The target is a Bacteroidota protein of the polyketide cyclase / dehydrase and lipid transport family.

Target sequence: MKITTQIEINASSQEVWKILMDTNSYPEWNPFVKSLSGHLAEGSRIKVKLPGMTFTPTIMTINPNKAFRWKGKLMIKGLFDGEHSFQLQALANGNTLFLHQETFSGWLVPLFKKQLLTSTKDGFEAMNKALKARVESQSTIAPSPQSLRQSTDSSQ

Starting minibinder sequence: GLSPRERALRAIDRAFEVLVTASGTSFGFPLDEEFARARRRARRAHREVRREIREAPDNDEAMRRVLRRGLRRLAEALELDADEVDELFD

Backbone model:
Amino acid sequence: MKITTQIEINASSQEVWKILMDTNSYPEWNPFVKSLSGHLAEGSRIKVKLPGMTFTPTIMTINPNKAFRWKGKLMIKGLFDGEHSFQLQALANGNTLFLHQETFSGWLVPLFKKQLLTSTKDGFEAMNKALKARVESQSTIAPSPQSLRQSTDSSQ
Amino acid sequence: GLSPRERALRAIDRAFEVLVTASGTSFGFPLDEEFARARRRARRAHREVRREIREAPDNDEAMRRVLRRGLRRLAEALELDADEVDELFD
Repeated sequence: MKITTQIEINASSQEVWKILMDTNSYPEWNPFVKSLSGHLAEGSRIKVKLPGMTFTPTIMTINPNKAFRWKGKLMIKGLFDGEHSFQLQALANGNTLFLHQETFSGWLVPLFKKQLLTSTKDGFEAMNKALKARVESQSTIAPSPQSLRQSTDSSQ
Repeated sequence: GLSPRERALRAIDRAFEVLVTASGTSFGFPLDEEFARARRRARRAHREVRREIREAPDNDEAMRRVLRRGLRRLAEALELDADEVDELFD
């Protein structure tokens, strides 16, 4: 079973990647991944805290400015497992498409079908919006105060 | 090794932990109060299923029936897709 979400971020993939890989700061802004600690290298085990759960997946991919993936059991292997994926696609306009996906597998996964398609997907989208907000507040292409006023005036 | 009953007890205990923990990490219960009530229902169901496992005949067929029924009750208590339980026991 797979969840796929995406969001366009008004920043370069390098700017998005910098925030995404600053995992020590996740507790400040990330409503879904409460913390992520450990050595950030392919093959390393990391500690990931979600609301109410901690697990120790293995990093599958760190491709700078493009992909960060981990895989492992969420609880007991074969019962409820996941592969979590962050992907960045540089767009022609200089922005980034952030793809946020997970593949769930294991014997108990079918029991969560409704929950995964609704509440878990909403959690991914909340993280996507929070990442966008944090990156754009620190971006060199972030809108000026005049640009923000123009957006408000156009609501007329 | 382990008897059919001992395997069933381990299976339902592991399933209970996974189902409750995973339910608490999702947004399936938008209010903490709703999750707390669901967790209490699941704990009661878990205790009852364990009792049924201890009382049923200690053979594979009996344990499979009790485990299937018990997993459905746990899924119902946590407002999960209990109708999918039969697919787990192909």

Every structure and every effect on binding here is computed, reflecting a prediction model's judgement of the interface rather than a measurement.

Which way does predicted affinity move with E84F, which replaces a glutamate in the binder's fourth helix that rests against target P110?

Downward, so the starting design remains the incumbent, the variant to beat. The model cannot place the altered binder reliably, which leaves no contacts to explain the drop.

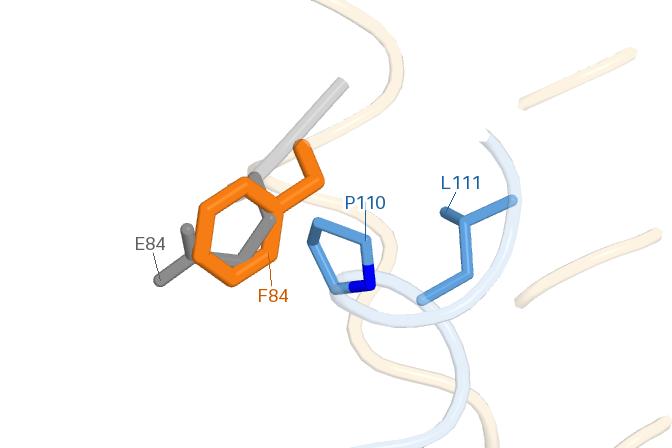
E84F beside target P110 and L111, with the old side chain in gray, the new one in orange and target residues in blue. Only one of the repeated predictions is pictured each time, with dashes for its possible hydrogen bonds; a bond that most other predictions lack is treated as absent in the text.

Binder R14 touches target I76, V18 meets target M75, I76, F80 and L108, S23 has a backbone hydrogen bond to target Q115, and E84 touches target P110. Is modelled complex formation favoured or disfavoured by R14F, V18L, S23Y and E84S together?

Strongly disfavoured, and the incumbent stays. No dependable arrangement emerges. The larger side chains may crowd the first helix against the target, but no single substitution can be blamed.

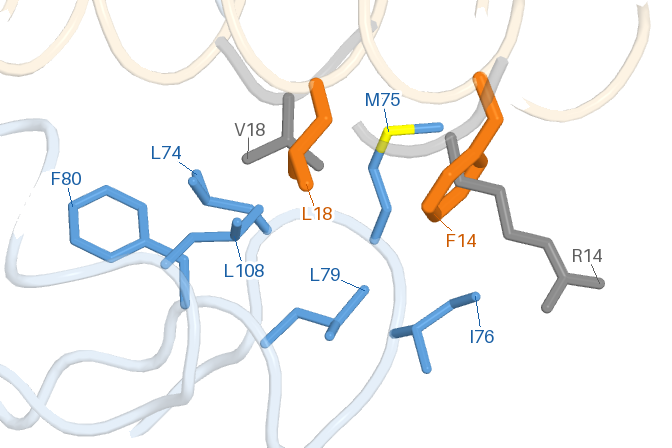
V18L and R14F near target M75, I76, L79, F80 and L108.

Does E17Q, at a first-helix glutamate that only grazes target M75, leave predicted affinity intact?

No, it rises sharply, and this variant becomes the incumbent. Q17 now sits against target M75. Binder A15 and T21 reach target L108 and L74 respectively, and binder S26 pairs its backbone with that of target P51. Binder V18 leaves target M75, and the hydrogen bonds from binder S23 and S26 to target Q115 disappear. Removing a charge beside a nonpolar patch may let the helix settle differently in this version of the binder.

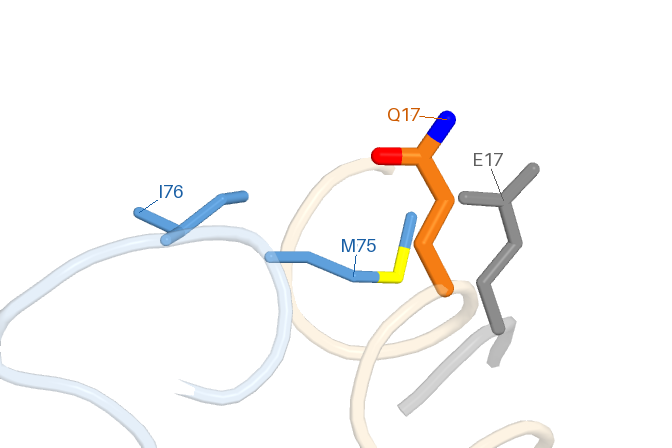
E17Q beside target M75 and I76.

Does D32E, at a second-helix aspartate with no lasting hold on the target, reduce the binder's expected affinity?

Yes, it does, and the incumbent is kept. E32 finds no regular partner either, while binder L71 gains contact with target L108 and L111. These contacts do not explain the loss.

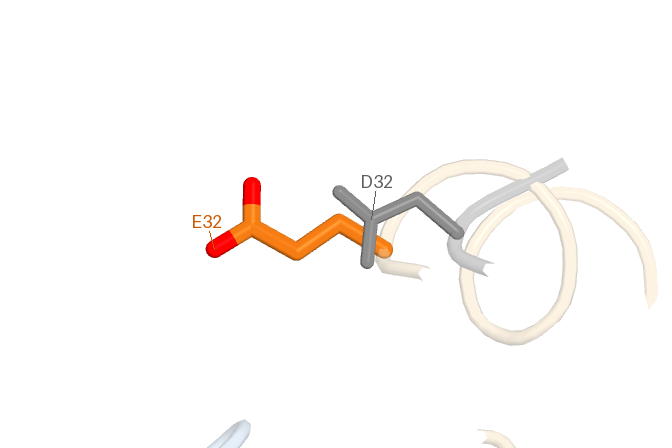
D32E, with no target residue near enough to be drawn.

How does S26T look for predicted binding, given that binder S26 lies against target P51 and shares a backbone hydrogen bond with it?

Unremarkable: it is about unchanged, and the substitution is not kept. T26 makes backbone hydrogen bonds with target T120 instead, and binder V85 meets target L111. One anchor may simply have been traded for another of similar worth.

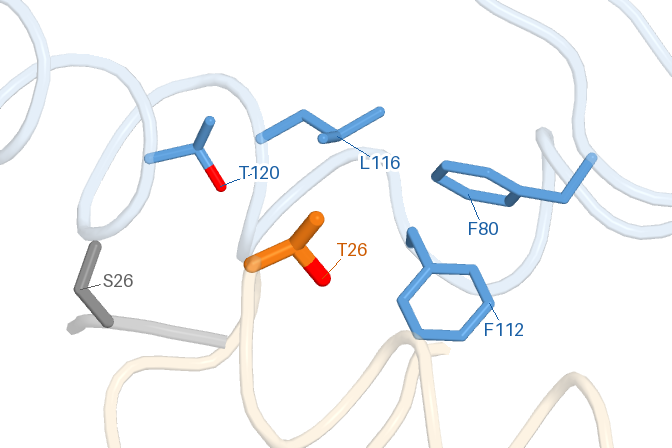
S26T near target F80, F112, L116 and T120, with the old binder laid onto the new pose.

Binder T21 touches target L74 and M75, while F27 touches target F32 and has a backbone hydrogen bond to target S119. Binder D81 hydrogen-bonds to the target backbone at L111, K113 and K114, and L88 lies against target W107, P110 and L111. Would T21L, F27S, D81N and L88I strengthen the binder's modelled grip?

No, they weaken it greatly and are dropped. L21 retains only target M75, S27 just brushes target Q115, and I88 lacks leucine's backbone hydrogen bond to target W107. N81 bonds to target L111 and Q115 but no longer to K113 or K114. Aspartate's charge suits backbone NH groups, so its loss may contribute, though this step does not isolate it.

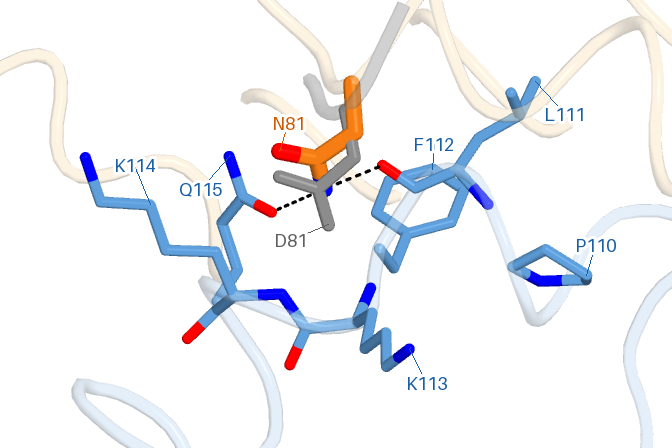
D81N beside the target stretch from P110 to Q115.

Binder A15 touches target L108, G24 skims target P51 and G52, G28 skims target Q115 and S119, and L88 rests on target W107, P110 and L111. In which direction do A15L, G24N, G28Q and L88F move predicted affinity?

Steeply downward, so the incumbent stands. The binder's placement becomes uncertain. Every substitution adds bulk, and replacing glycines restricts the backbone, so either effect could spoil the fit.

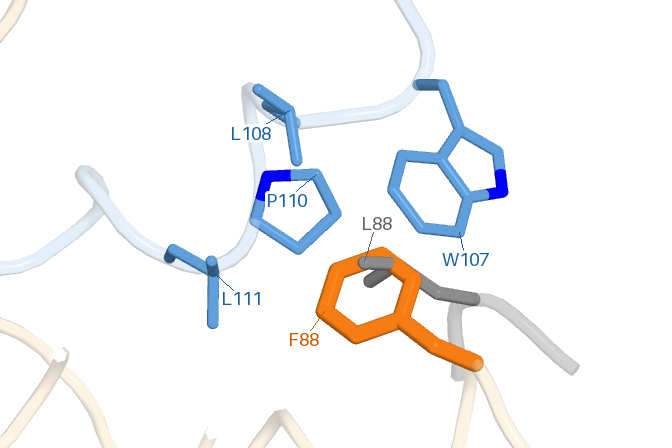
L88F near target W107, L108, P110 and L111.

Binder Q17 contacts target M75, S26 bonds to target P51, G28 grazes target Q115 and S119, and D32 has no consistent partner. Do Q17E, S26T, G28I and D32E favour or disfavour complex formation in the model?

They favour it, and all four pass into the new incumbent. T26 nestles against target F80, F104 and L116, with a backbone hydrogen bond to target T120. I28 meets target F112 and Q115, and E32 meets target P51 and G52. Binder T25 gains target F55, and binder F35 and R39 reach target G52. Meanwhile E17 disengages, and binder A15 and L71 lose target L108 and W107 respectively.

The branched side chains at 26 and 28 plausibly fill nonpolar space that serine and glycine leave open. Yet the credit belongs to the set: alone, S26T is neutral and D32E unfavourable, and Q17E undoes an earlier gain. A substitution's worth appears to depend on its neighbours.

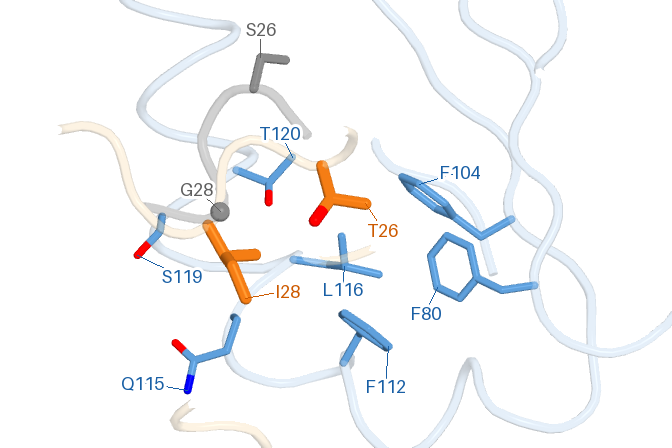
S26T and G28I among target F80, F104, F112, Q115, L116 and T120, with the old binder laid onto the new pose.

Does predicted affinity survive D81F, which replaces the binder loop aspartate bonded to the target backbone at L111, K113 and K114?

No, it falls a long way, and the incumbent keeps D81. The model offers no trustworthy complex. A phenyl ring cannot reproduce a carboxylate's hydrogen bonds, which probably costs this loop its anchorage.

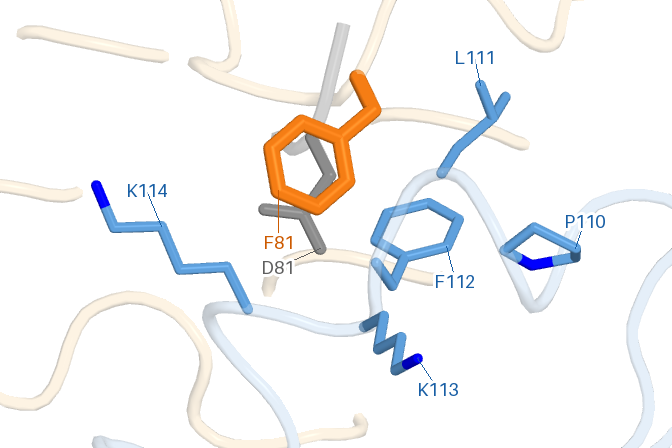
D81F beside the target stretch from P110 to K114.

Does S23P, at a first-helix serine in faint contact with target F112, reduce the binder's computed affinity?

Yes, severely, and serine stays. P23 touches target M53 and binder L71 regains target W107, but binder T25 loses target M53 and F55, and T26 loses target F80. Proline lacks the backbone NH that a helix relies on, so it likely distorts the turn carrying both threonines.

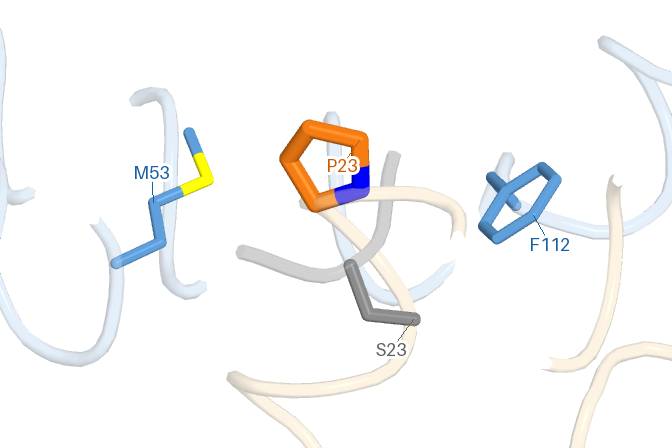
S23P near target M53 and F112.

How does predicted binding look with T25W, where the binder's threonine sits against target M53 and F55 near the end of the first helix?

Poor: it deteriorates, and the incumbent holds. W25 reaches target L50, F55 and F80, while binder R14 and V18 pick up target M75 and L74 respectively. New contacts need not mean a better fit, and the large ring may be hard to accommodate without shifting the helix.

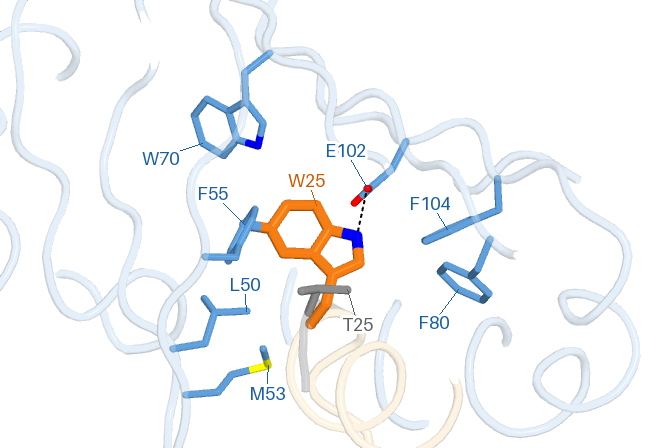
T25W among target L50, M53, F55, W70, F80 and F104.

Binder F27 touches target F32, P51 and G123, R39 bonds to the backbone of target G52, L71 touches target L108 and L111, and D81 holds the target backbone at L111, K113 and K114. Would F27I, R39F, L71F and D81P tighten the predicted grip?

No, they loosen it drastically, and none is kept. No clear binding geometry emerges. Losing the hydrogen-bonding side chains at binder positions 39 and 81 is a plausible cause, but the effects cannot be separated.

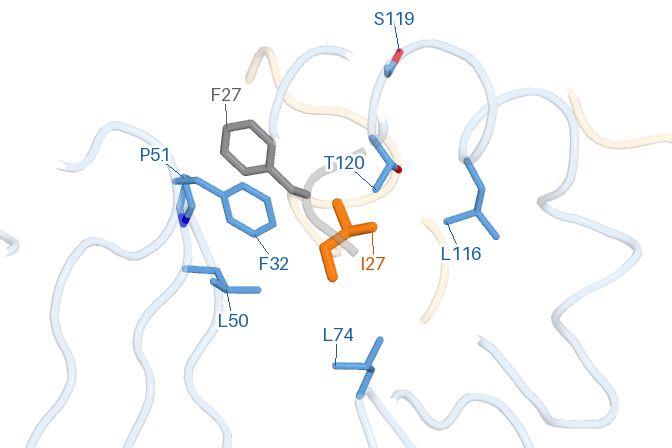
F27I near target F32, L50, P51, S119 and T120.

Binder S23 and A75 lightly brush target F112 and L111 respectively, T26 sits against target F80, F104 and L116, and D81 bonds to the target backbone at L111, K113 and K114. Where does expected affinity go with S23V, T26V, A75V and D81W?

Far downward, leaving the incumbent in place. V23 and V75 make firmer contact, and V26 preserves threonine's interactions. W81 keeps the backbone pairing with target L111 but loses the bonds to target K113 and K114, and binder L80 slips off target L111. This echoes D81F, although the other substitutions may share the blame.

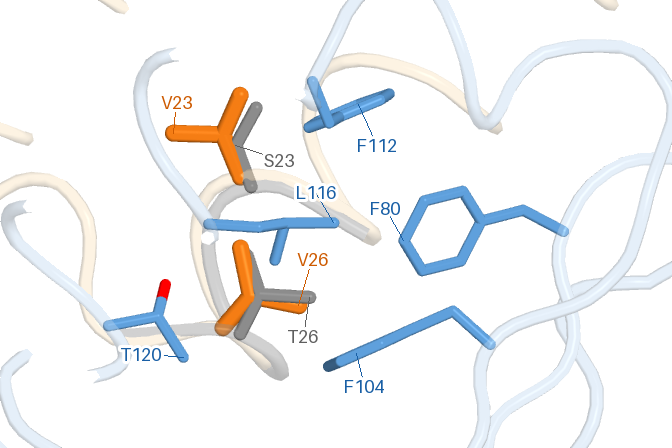
T26V and S23V near target F80, F104, F112, L116 and T120.

Is predicted complex formation favoured or disfavoured by F27G, which removes a binder loop ring lying against target F32, P51 and G123?

Favoured, and the variant takes over as incumbent. G27 only skims target F32, L50, S119 and T120, and binder T25 loses target M53, but binder I28 gains a backbone hydrogen bond to target S119. Glycine's small size and flexibility may let the loop settle into that bond.

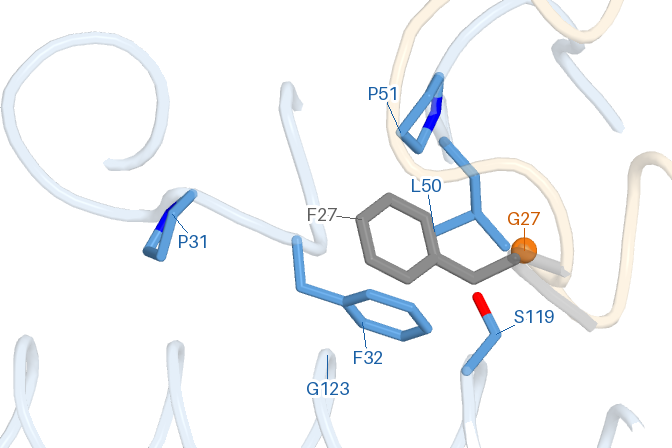
F27G near target F32, L50, P51, S119 and G123.

Binder L19 touches target L108 and F112, A22 touches target F80 and F112, F35 touches target G52 and M53, and L88 touches target W107 and L111. Do L19R, A22L, F35L and L88M leave computed affinity intact?

No, it drops heavily, and the incumbent is retained. The model cannot settle on a placement. A charge at 19 or extra bulk at 22 could disrupt the nonpolar interface, but neither is tested alone.

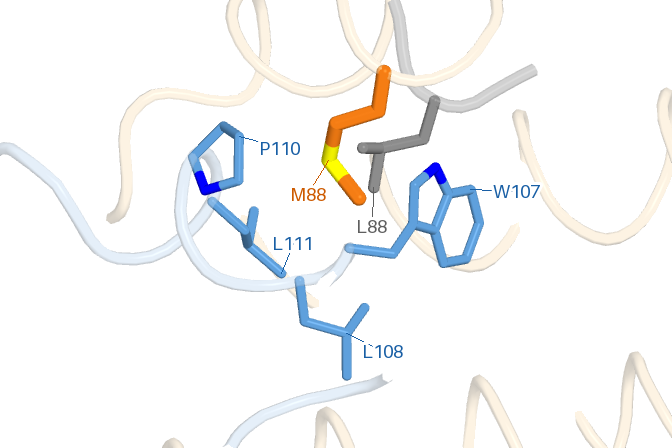
L88M near target W107, L108, P110 and L111.

The best design overall carries S26T, F27G, G28I and D32E, with position 17 back at glutamate, and is predicted to bind far better than the start.

Its sequence: GLSPRERALRAIDRAFEVLVTASGTTGIFPLEEEFARARRRARRAHREVRREIREAPDNDEAMRRVLRRGLRRLAEALELDADEVDELFD

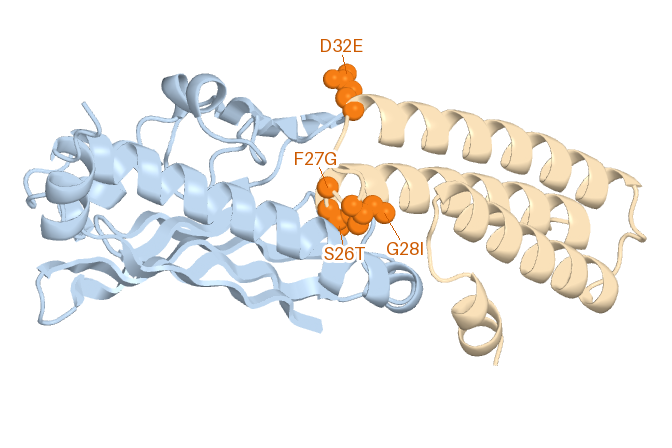
The whole final complex, with the target in pale blue, the binder in pale orange and side chains that differ from the start as orange spheres.

What does this target want from a binder?

The predictions favour a nonpolar first-helix face, with binder V18, L19 and A22 covering target I76, L79, F80, L108 and F112. They favour compact side chains at the helix end, with T25 on target F55 and T26 against target F80, F104 and L116. Next come a flexible G27 and a branched, nonpolar I28 against target F112 and Q115, while binder E32 and F35 lie by target G52. The support for T26, I28 and E32 comes only in combination.

Further along, the predictions favour leucines at binder 80 and 88 around target L111, glutamate at 84 by target P110, and aspartate at 81. Every variant replacing D81 fares far worse, although its bonds to target K113 and K114 are not evident in the final model. The predictions argue against proline at 23, tryptophan at 25 and phenylalanine at 81 or 84 and, less certainly, against adding charge or bulk to the first helix's nonpolar face.